The target is chorismate mutase from Streptomyces.

Target sequence: MYSTVRAVRGAIRSDANTREAIARATVDLVDGVLQKNDLRPEDIEALMFTMTSDLTADIPPLVLAEQGVLDVPCLCAAEPRWDGEMPRVIRVMAFVREGPDQPLEHVYLSGAAPTRPSLDPRPGHRP

Starting minibinder: HRRVGPVIFVIDLDDDDVIIGVRLVDDGDDSYIYVYIYNRKTGDLKILKLNLNTGEVEVEIRRR

Folding the sequences together gives this model.
């Protein structure tokens, strides 16, 4: 009867402040979270997105609504502007119903890993 | 009659607001998300209660 809700986080960098780039980044981020964690769309109770303030051309919940891939409640907020922010980042928190025995793994794409991983060597992954 | 797609909340954050917690709660009838927002300059805490079924939003502000 009691359901436990767990959360998993993710982030991706958009290539540009355009509707197309934001849409592509949003879909890749959500797909990445699902695939990494072996989740089905029906396992998701809700999604919360945040975006750095330099992304203004579209918002992730509207991208998902147009795609018709995931029909869940969504939240969206802009992140504060500050000089140290990583540009063009979309972040998500997915709320997952109780069920998986495995730990949920966070997903960071296109160089959007937290800056705390200063041990992240430069593997020449992007340009 | 403009109901298309899922319920979407756009959360308006003031300068220096930081989301410090998010929690999903079911009460048997509806599902809610609570968003805890801390302001780094004032120390105030805003608590948003978002009804995922209706789209209704309640706001409580606790001053530090």

Every structure and every effect on binding described here is a computational prediction rather than a measurement.

Problem 1. Imagine a binder that differs from the starting design, our first parent, only by V10S and L52F. How would its affinity compare?

Solution. Its predicted affinity is far lower, so the parent stays. In the parent, V10 on strand 2 grazes target I59 and C76, while loop residue L52 rests against target P73. The variant cannot be placed reliably on the target, and neither change can be blamed alone.

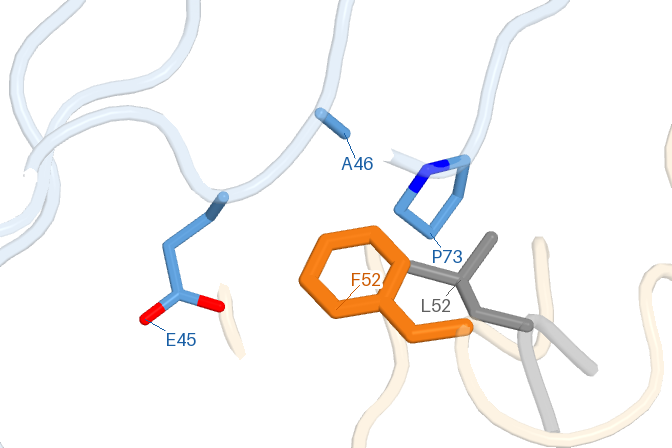
L52F is shown near target E45, A46 and P73, with the old side chain gray, the new one orange and the target's residues blue. Dashes in these pictures mark polar contacts in a single prediction; some don't hold up in repeat predictions, and the text doesn't count them.

Problem 2. Do F9I and I11Y together strengthen binding?

Solution. No, predicted binding gets much weaker, and the pair is dropped. Binder F9 on strand 2 makes backbone hydrogen bonds to target C74 and C76, loop residue I11 also bonds to C76, and both touch target L75. The variant has no dependable pose, perhaps because the new shapes disturb this strand pairing.

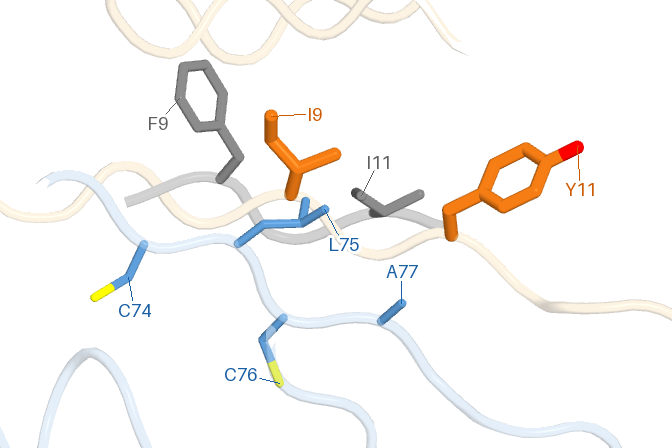
F9I and I11Y are shown with target C74, L75, C76 and A77.

Problem 3. Does a variant with P6V and F9L gain or lose affinity?

Solution. It is predicted to lose a great deal and is discarded. The changes remove a loop proline that lies against target A65 and V72, along with the aromatic ring on target L75. No clear binding arrangement emerges, and either loss could be responsible.

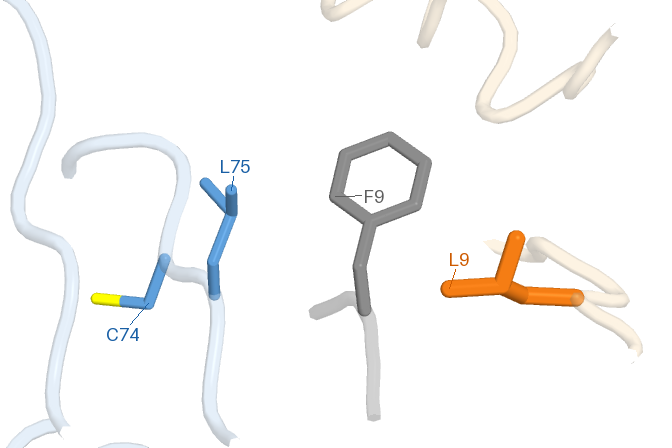
F9L is shown near target C74 and L75, with the variant laid onto the parent's pose.

Problem 4. If the D26N variant were built, would it beat the parent?

Solution. Most likely yes, by prediction, and it becomes the parent. Binder D26, on strand 3, has no stable contact, whereas N26 hydrogen-bonds to target S3, including backbone to backbone. The pose shifts, and binder V25 meets target Y2. Removing a negative charge near target E45 may let this strand settle closer.

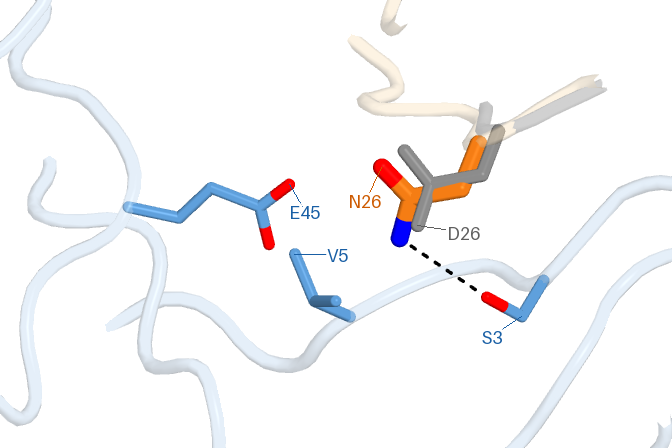
D26N is shown with target S3, V5 and E45, with the old binder laid onto the new pose.

Problem 5. How would N26H change the binder's engagement with the target?

Solution. It strengthens modelled engagement, and H26 is carried forward. The residue trades its bonds to target S3 for packing against target V5 and E45 and a hydrogen bond to E45. Histidine offers both a flat surface and a hydrogen-bond donor, which plausibly suits a spot that is partly nonpolar and partly acidic.

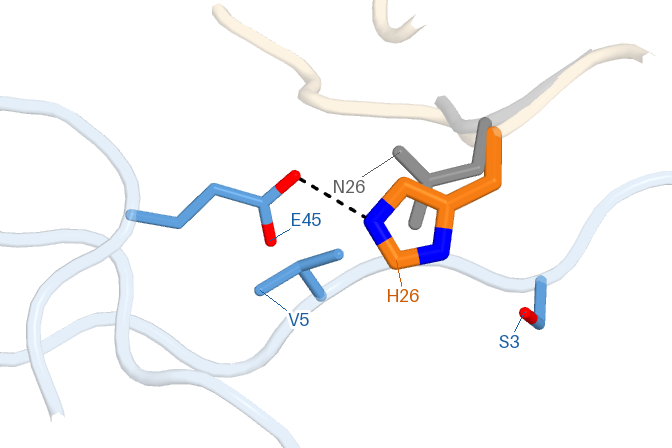
N26H is shown with target S3, V5 and E45.

Problem 6. Suppose the only change is V25E. How would affinity compare with the parent's?

Solution. Predicted affinity is comparable, and V25 stays. This strand 3 valine leans on target Y2, while glutamate only brushes target S3. The valine's packing therefore seems to contribute little.

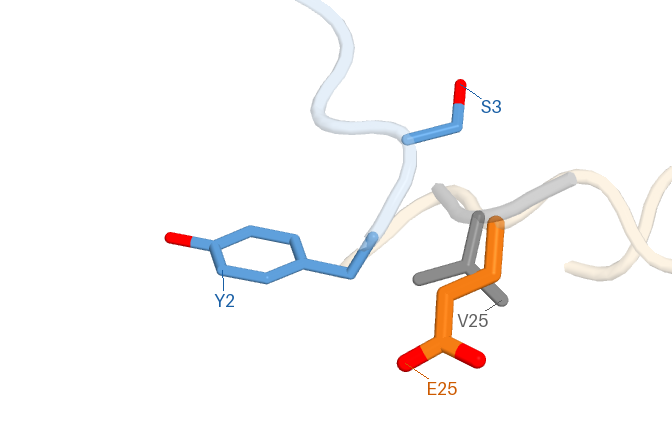
V25E is shown beside target Y2 and S3.

Problem 7. Does R40W strengthen binding?

Solution. No, computed binding stays about the same, so the parent is kept. Position 40 lies in a binder loop, and neither side chain makes lasting contact with the target. A large aromatic group offers little without a surface to meet.

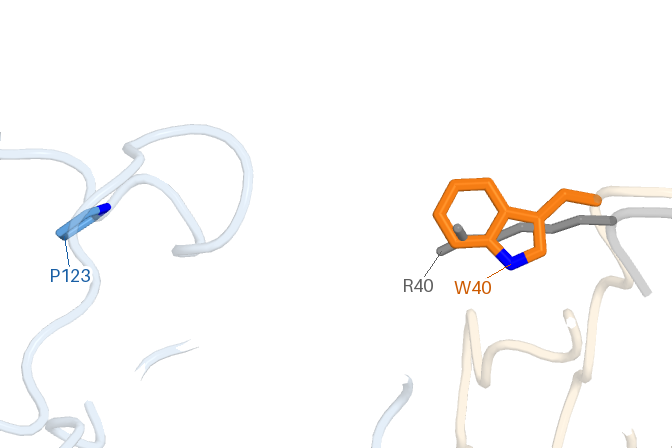
R40W is shown with target P123.

Problem 8. Does the L13Y variant gain or lose affinity?

Solution. It loses predicted affinity and is set aside. In this parent, loop residue L13 only skims target A77 and A78. Tyrosine presses on A77 and hydrogen-bonds to the A78 backbone, but binder I11 moves its packing from target L75 to A77. The new contacts may not repay the loss at L75.

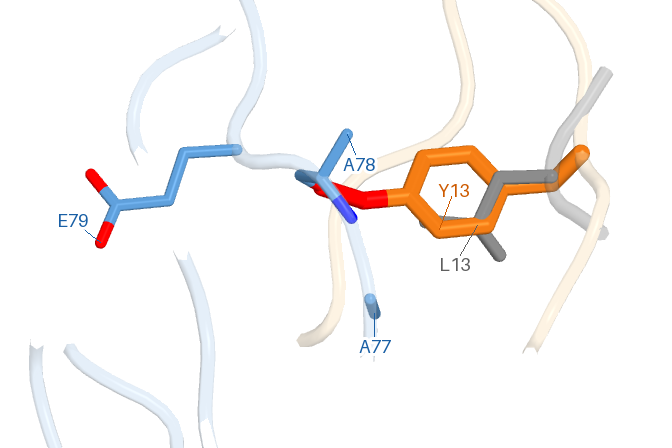
L13Y is shown with target A77, A78 and E79.

Problem 9. Would a binder carrying I33H outdo the parent?

Solution. Probably not; it is predicted to fall far short, and I33 stays. From strand 4, this isoleucine contacts target L75 and F95. With histidine, no trustworthy pose is found. A polar ring is likely costly to bury between those hydrophobic side chains.

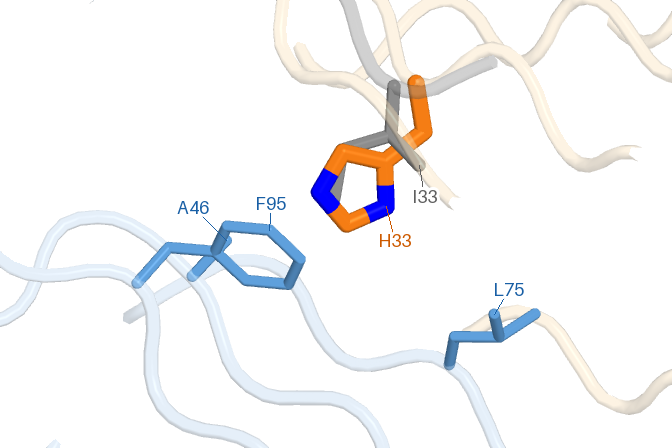
I33H is shown with target A46, L75 and F95.

Problem 10. What would R23W and L24I, both on strand 3, do to engagement?

Solution. They weaken it in the prediction, and neither is kept. Binder position 23 makes only glancing contact, with target T4 before and F95 after. Binder I24 still touches target V5, E45 and F95 but lacks leucine's backbone hydrogen bond to V5. Binder F9 and H26 also lose packing on target L75 and V5, respectively, while binder V7 and L13 gain it on target P73 and A77. The lost backbone bond is a plausible cause, though the changes are not tested separately.

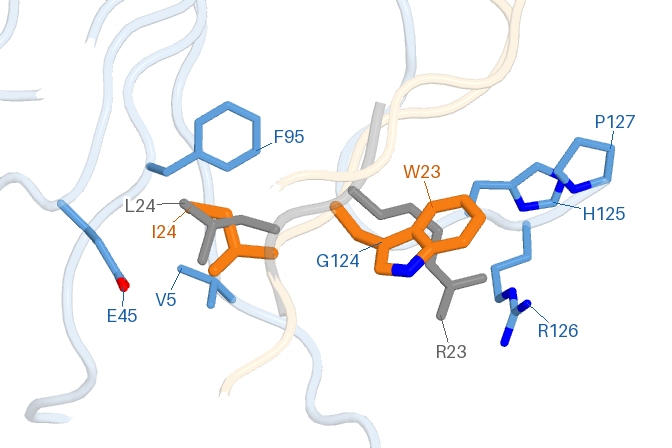
L24I and R23W are shown with target V5, E45, F95 and G124 through P127.

Problem 11. Picture the parent with F9W and R23K. How would its affinity compare?

Solution. Predicted affinity is higher, and this variant becomes the parent. Binder W9 keeps the backbone bonds to target C74 and C76, and its larger ring lies on target P73, where phenylalanine lay on L75. Binder K23 merely grazes target F95. Elsewhere, binder I11 replaces I19 against target M48, binder H26 gains a backbone bond to target S3, and binder I33 leaves target F95. Tryptophan looks the likelier contributor, but this trial alone cannot establish that.

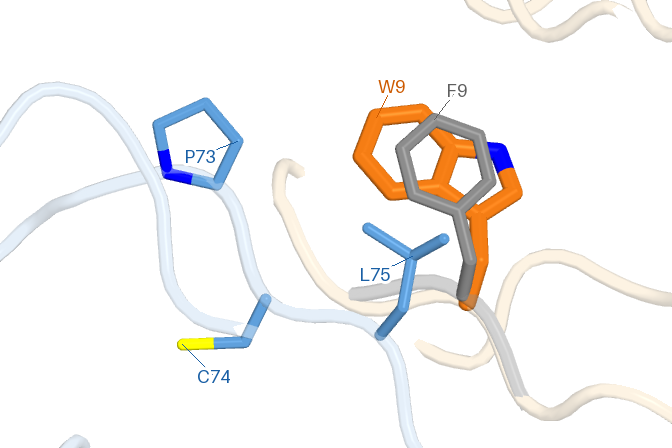
F9W is shown with target P73, C74 and L75.

Problem 12. Does I33Y make the binder hold more tightly?

Solution. No, modelled binding is much weaker, and the parent stands. Binder I33 here touches target L75; tyrosine adds target A46 and F95 and a hydrogen bond to the target L47 backbone. However, binder W9 comes off target P73, binder L50 comes off target L75, and binder I19 replaces I11 at target M48. The bulky ring may win its contacts by pushing its neighbors away.

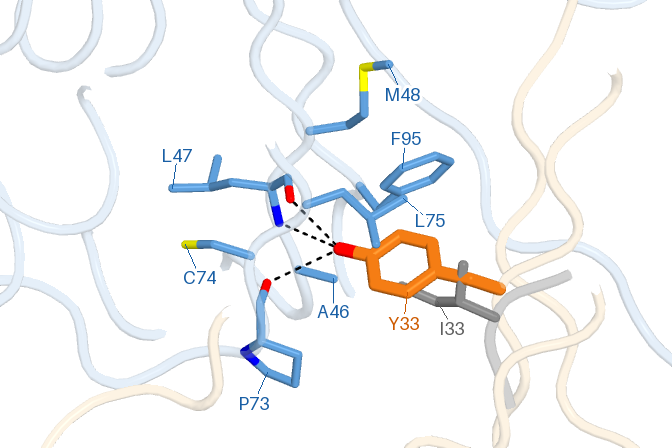
I33Y is shown among target residues including A46, L47, L75 and F95.

Problem 13. Is affinity gained or lost with I8V?

Solution. Neither; predicted affinity is about unchanged, and I8 stays. On strand 2, isoleucine reaches P61 and L62 in a target helix, while the shorter valine reaches only P61. The L62 contact appears dispensable.

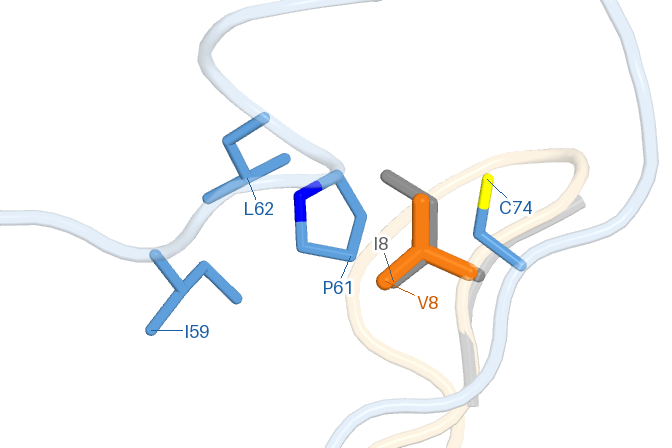
I8V is shown with target I59, P61, L62 and C74.

Problem 14. Assuming the L24Y variant were made, would it bind better than the parent?

Solution. Probably not; it is expected to bind far more weakly and is dropped. Tyrosine keeps the packing on target V5, E45 and F95 and hydrogen-bonds to E45, but the backbone bond to V5 disappears. Binder H26 loses its bonds to target S3 and E45, and packing rearranges around target M48 and F95. The larger side chain seems to unseat strand 3 and compete with H26 for the glutamate.

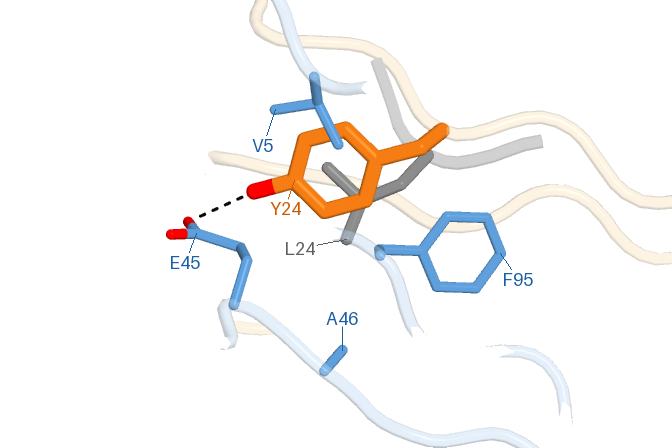
L24Y is shown with target V5, E45, A46 and F95.

Problem 15. How would V22A together with R64N affect engagement?

Solution. The pair strengthens predicted engagement, and both are carried forward. On strand 3, binder V22 touches target F95, whereas A22 sits against target M48. Binder I33 regains F95, and binder V35 takes over from I11 on M48. Binder loop position 64 has no persistent contact in either form. A smaller residue at 22 may let strand 4 approach, although a contribution from R64N cannot be excluded.

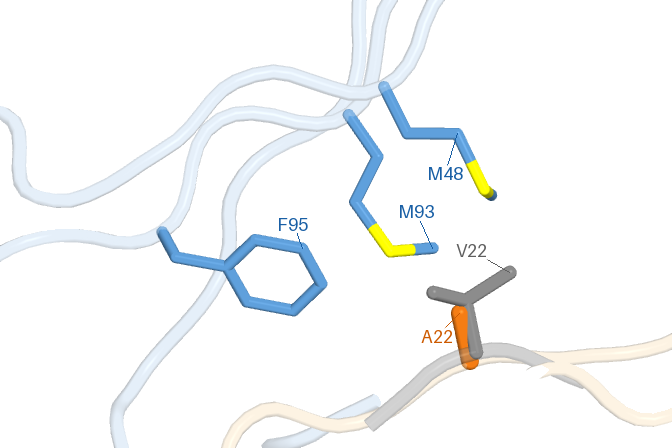
V22A is shown with target M48, M93 and F95.

Problem 16. Consider a binder that differs from the parent only by A22I. Where would its affinity stand?

Solution. It is computed to be far lower, so A22 stays. Isoleucine keeps target M48 and adds target M93 and F95, but binder L13, I33 and V35 lose their hold on target A77, F95 and M48, respectively. This supports the idea that bulk at position 22 props the surfaces apart.

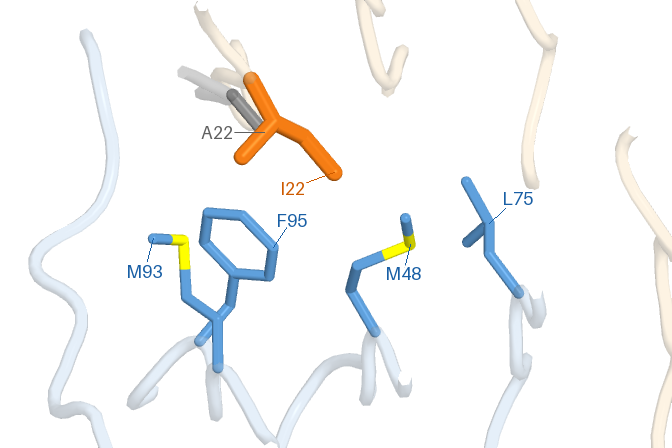
A22I is shown with target M48, L75, M93 and F95.

Problem 17. Do I8R and L24N strengthen binding?

Solution. No, predicted binding is far weaker, and both are rejected. Arginine brings a charge to the binder position facing target P61, and asparagine puts a polar amide where leucine meets target V5, E45 and F95. The variant has no reliable pose. Either loss of hydrophobic packing could account for that.

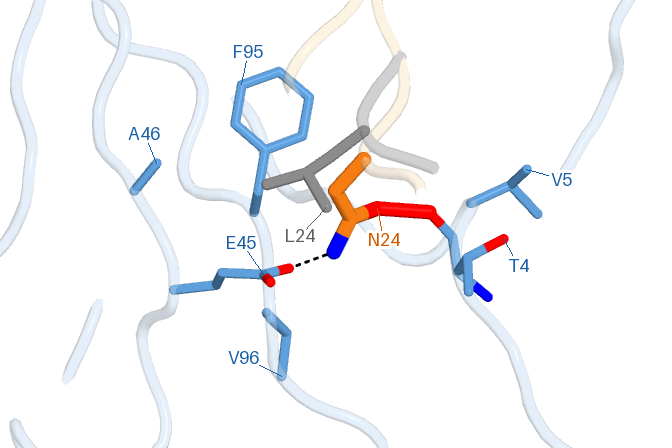
L24N is shown with target residues including V5, E45 and F95.

Problem 18. Does the W9F variant gain or lose affinity?

Solution. It loses affinity in the prediction, and W9 stays. In this parent, tryptophan spans target P73 and L75. Phenylalanine keeps L75 and the backbone bonds to target C74 and C76 but misses P73. Binder D27, G28 and V35 also lose contact with target Y2, M1 and M48, respectively. This single change isolates a benefit of tryptophan, probably due to its broader ring.

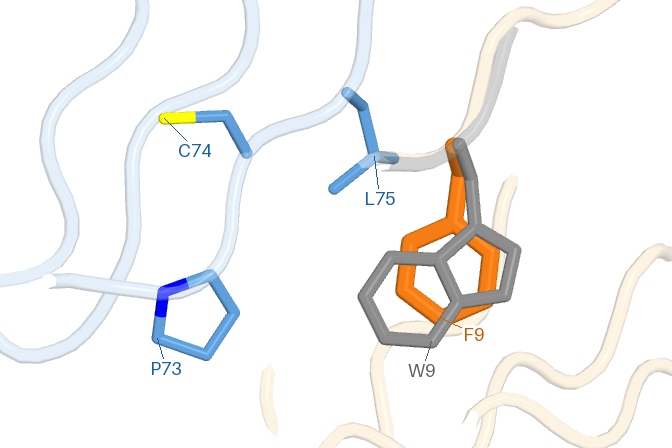
W9F is shown with target P73, C74 and L75.

The best design overall comes from trial 15. It carries F9W, V22A, R23K, D26H and R64N, has a confidently modelled interface, and is predicted to bind far better than the start.

Final sequence: HRRVGPVIWVIDLDDDDVIIGAKLVHDGDDSYIYVYIYNRKTGDLKILKLNLNTGEVEVEIRRN

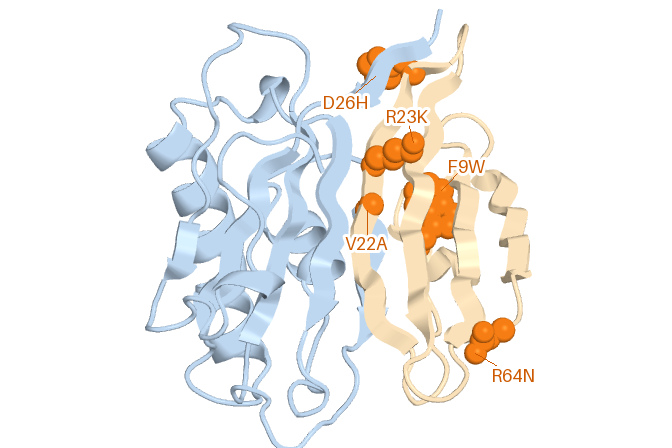
The whole final complex is shown with the target pale blue, the binder pale orange and the side chains that differ from the start as orange spheres.

The predictions favor a binder that pairs its backbone with two stretches of this target. Binder V7, W9 and I11 bond along target C74 and C76, while binder L24, H26 and G28 bond to target V5, S3 and M1. Between these stretches, hydrophobic side chains cover target M48, L75 and F95.

On the binder, the favored side chains are a broad aromatic at 9 to reach target P73, leucine at 24 against target V5 and F95, and an aliphatic residue such as isoleucine at 33 against target L75 and F95. Position 22 appears best kept small, leaving room for binder I33 and V35. At 26, beside target E45, histidine is preferred to asparagine, and asparagine to aspartate. Position 8 accepts isoleucine or valine, and the changes tried at 25 and 40 make little difference.

The predictions disfavor extra bulk at 22, tyrosine at 13, 24 or 33, and histidine at 33. They also caution against judging a side chain by its own new contacts: several larger residues touch more of the target yet lower predicted affinity, apparently because they cost backbone hydrogen bonds or their neighbors' packing.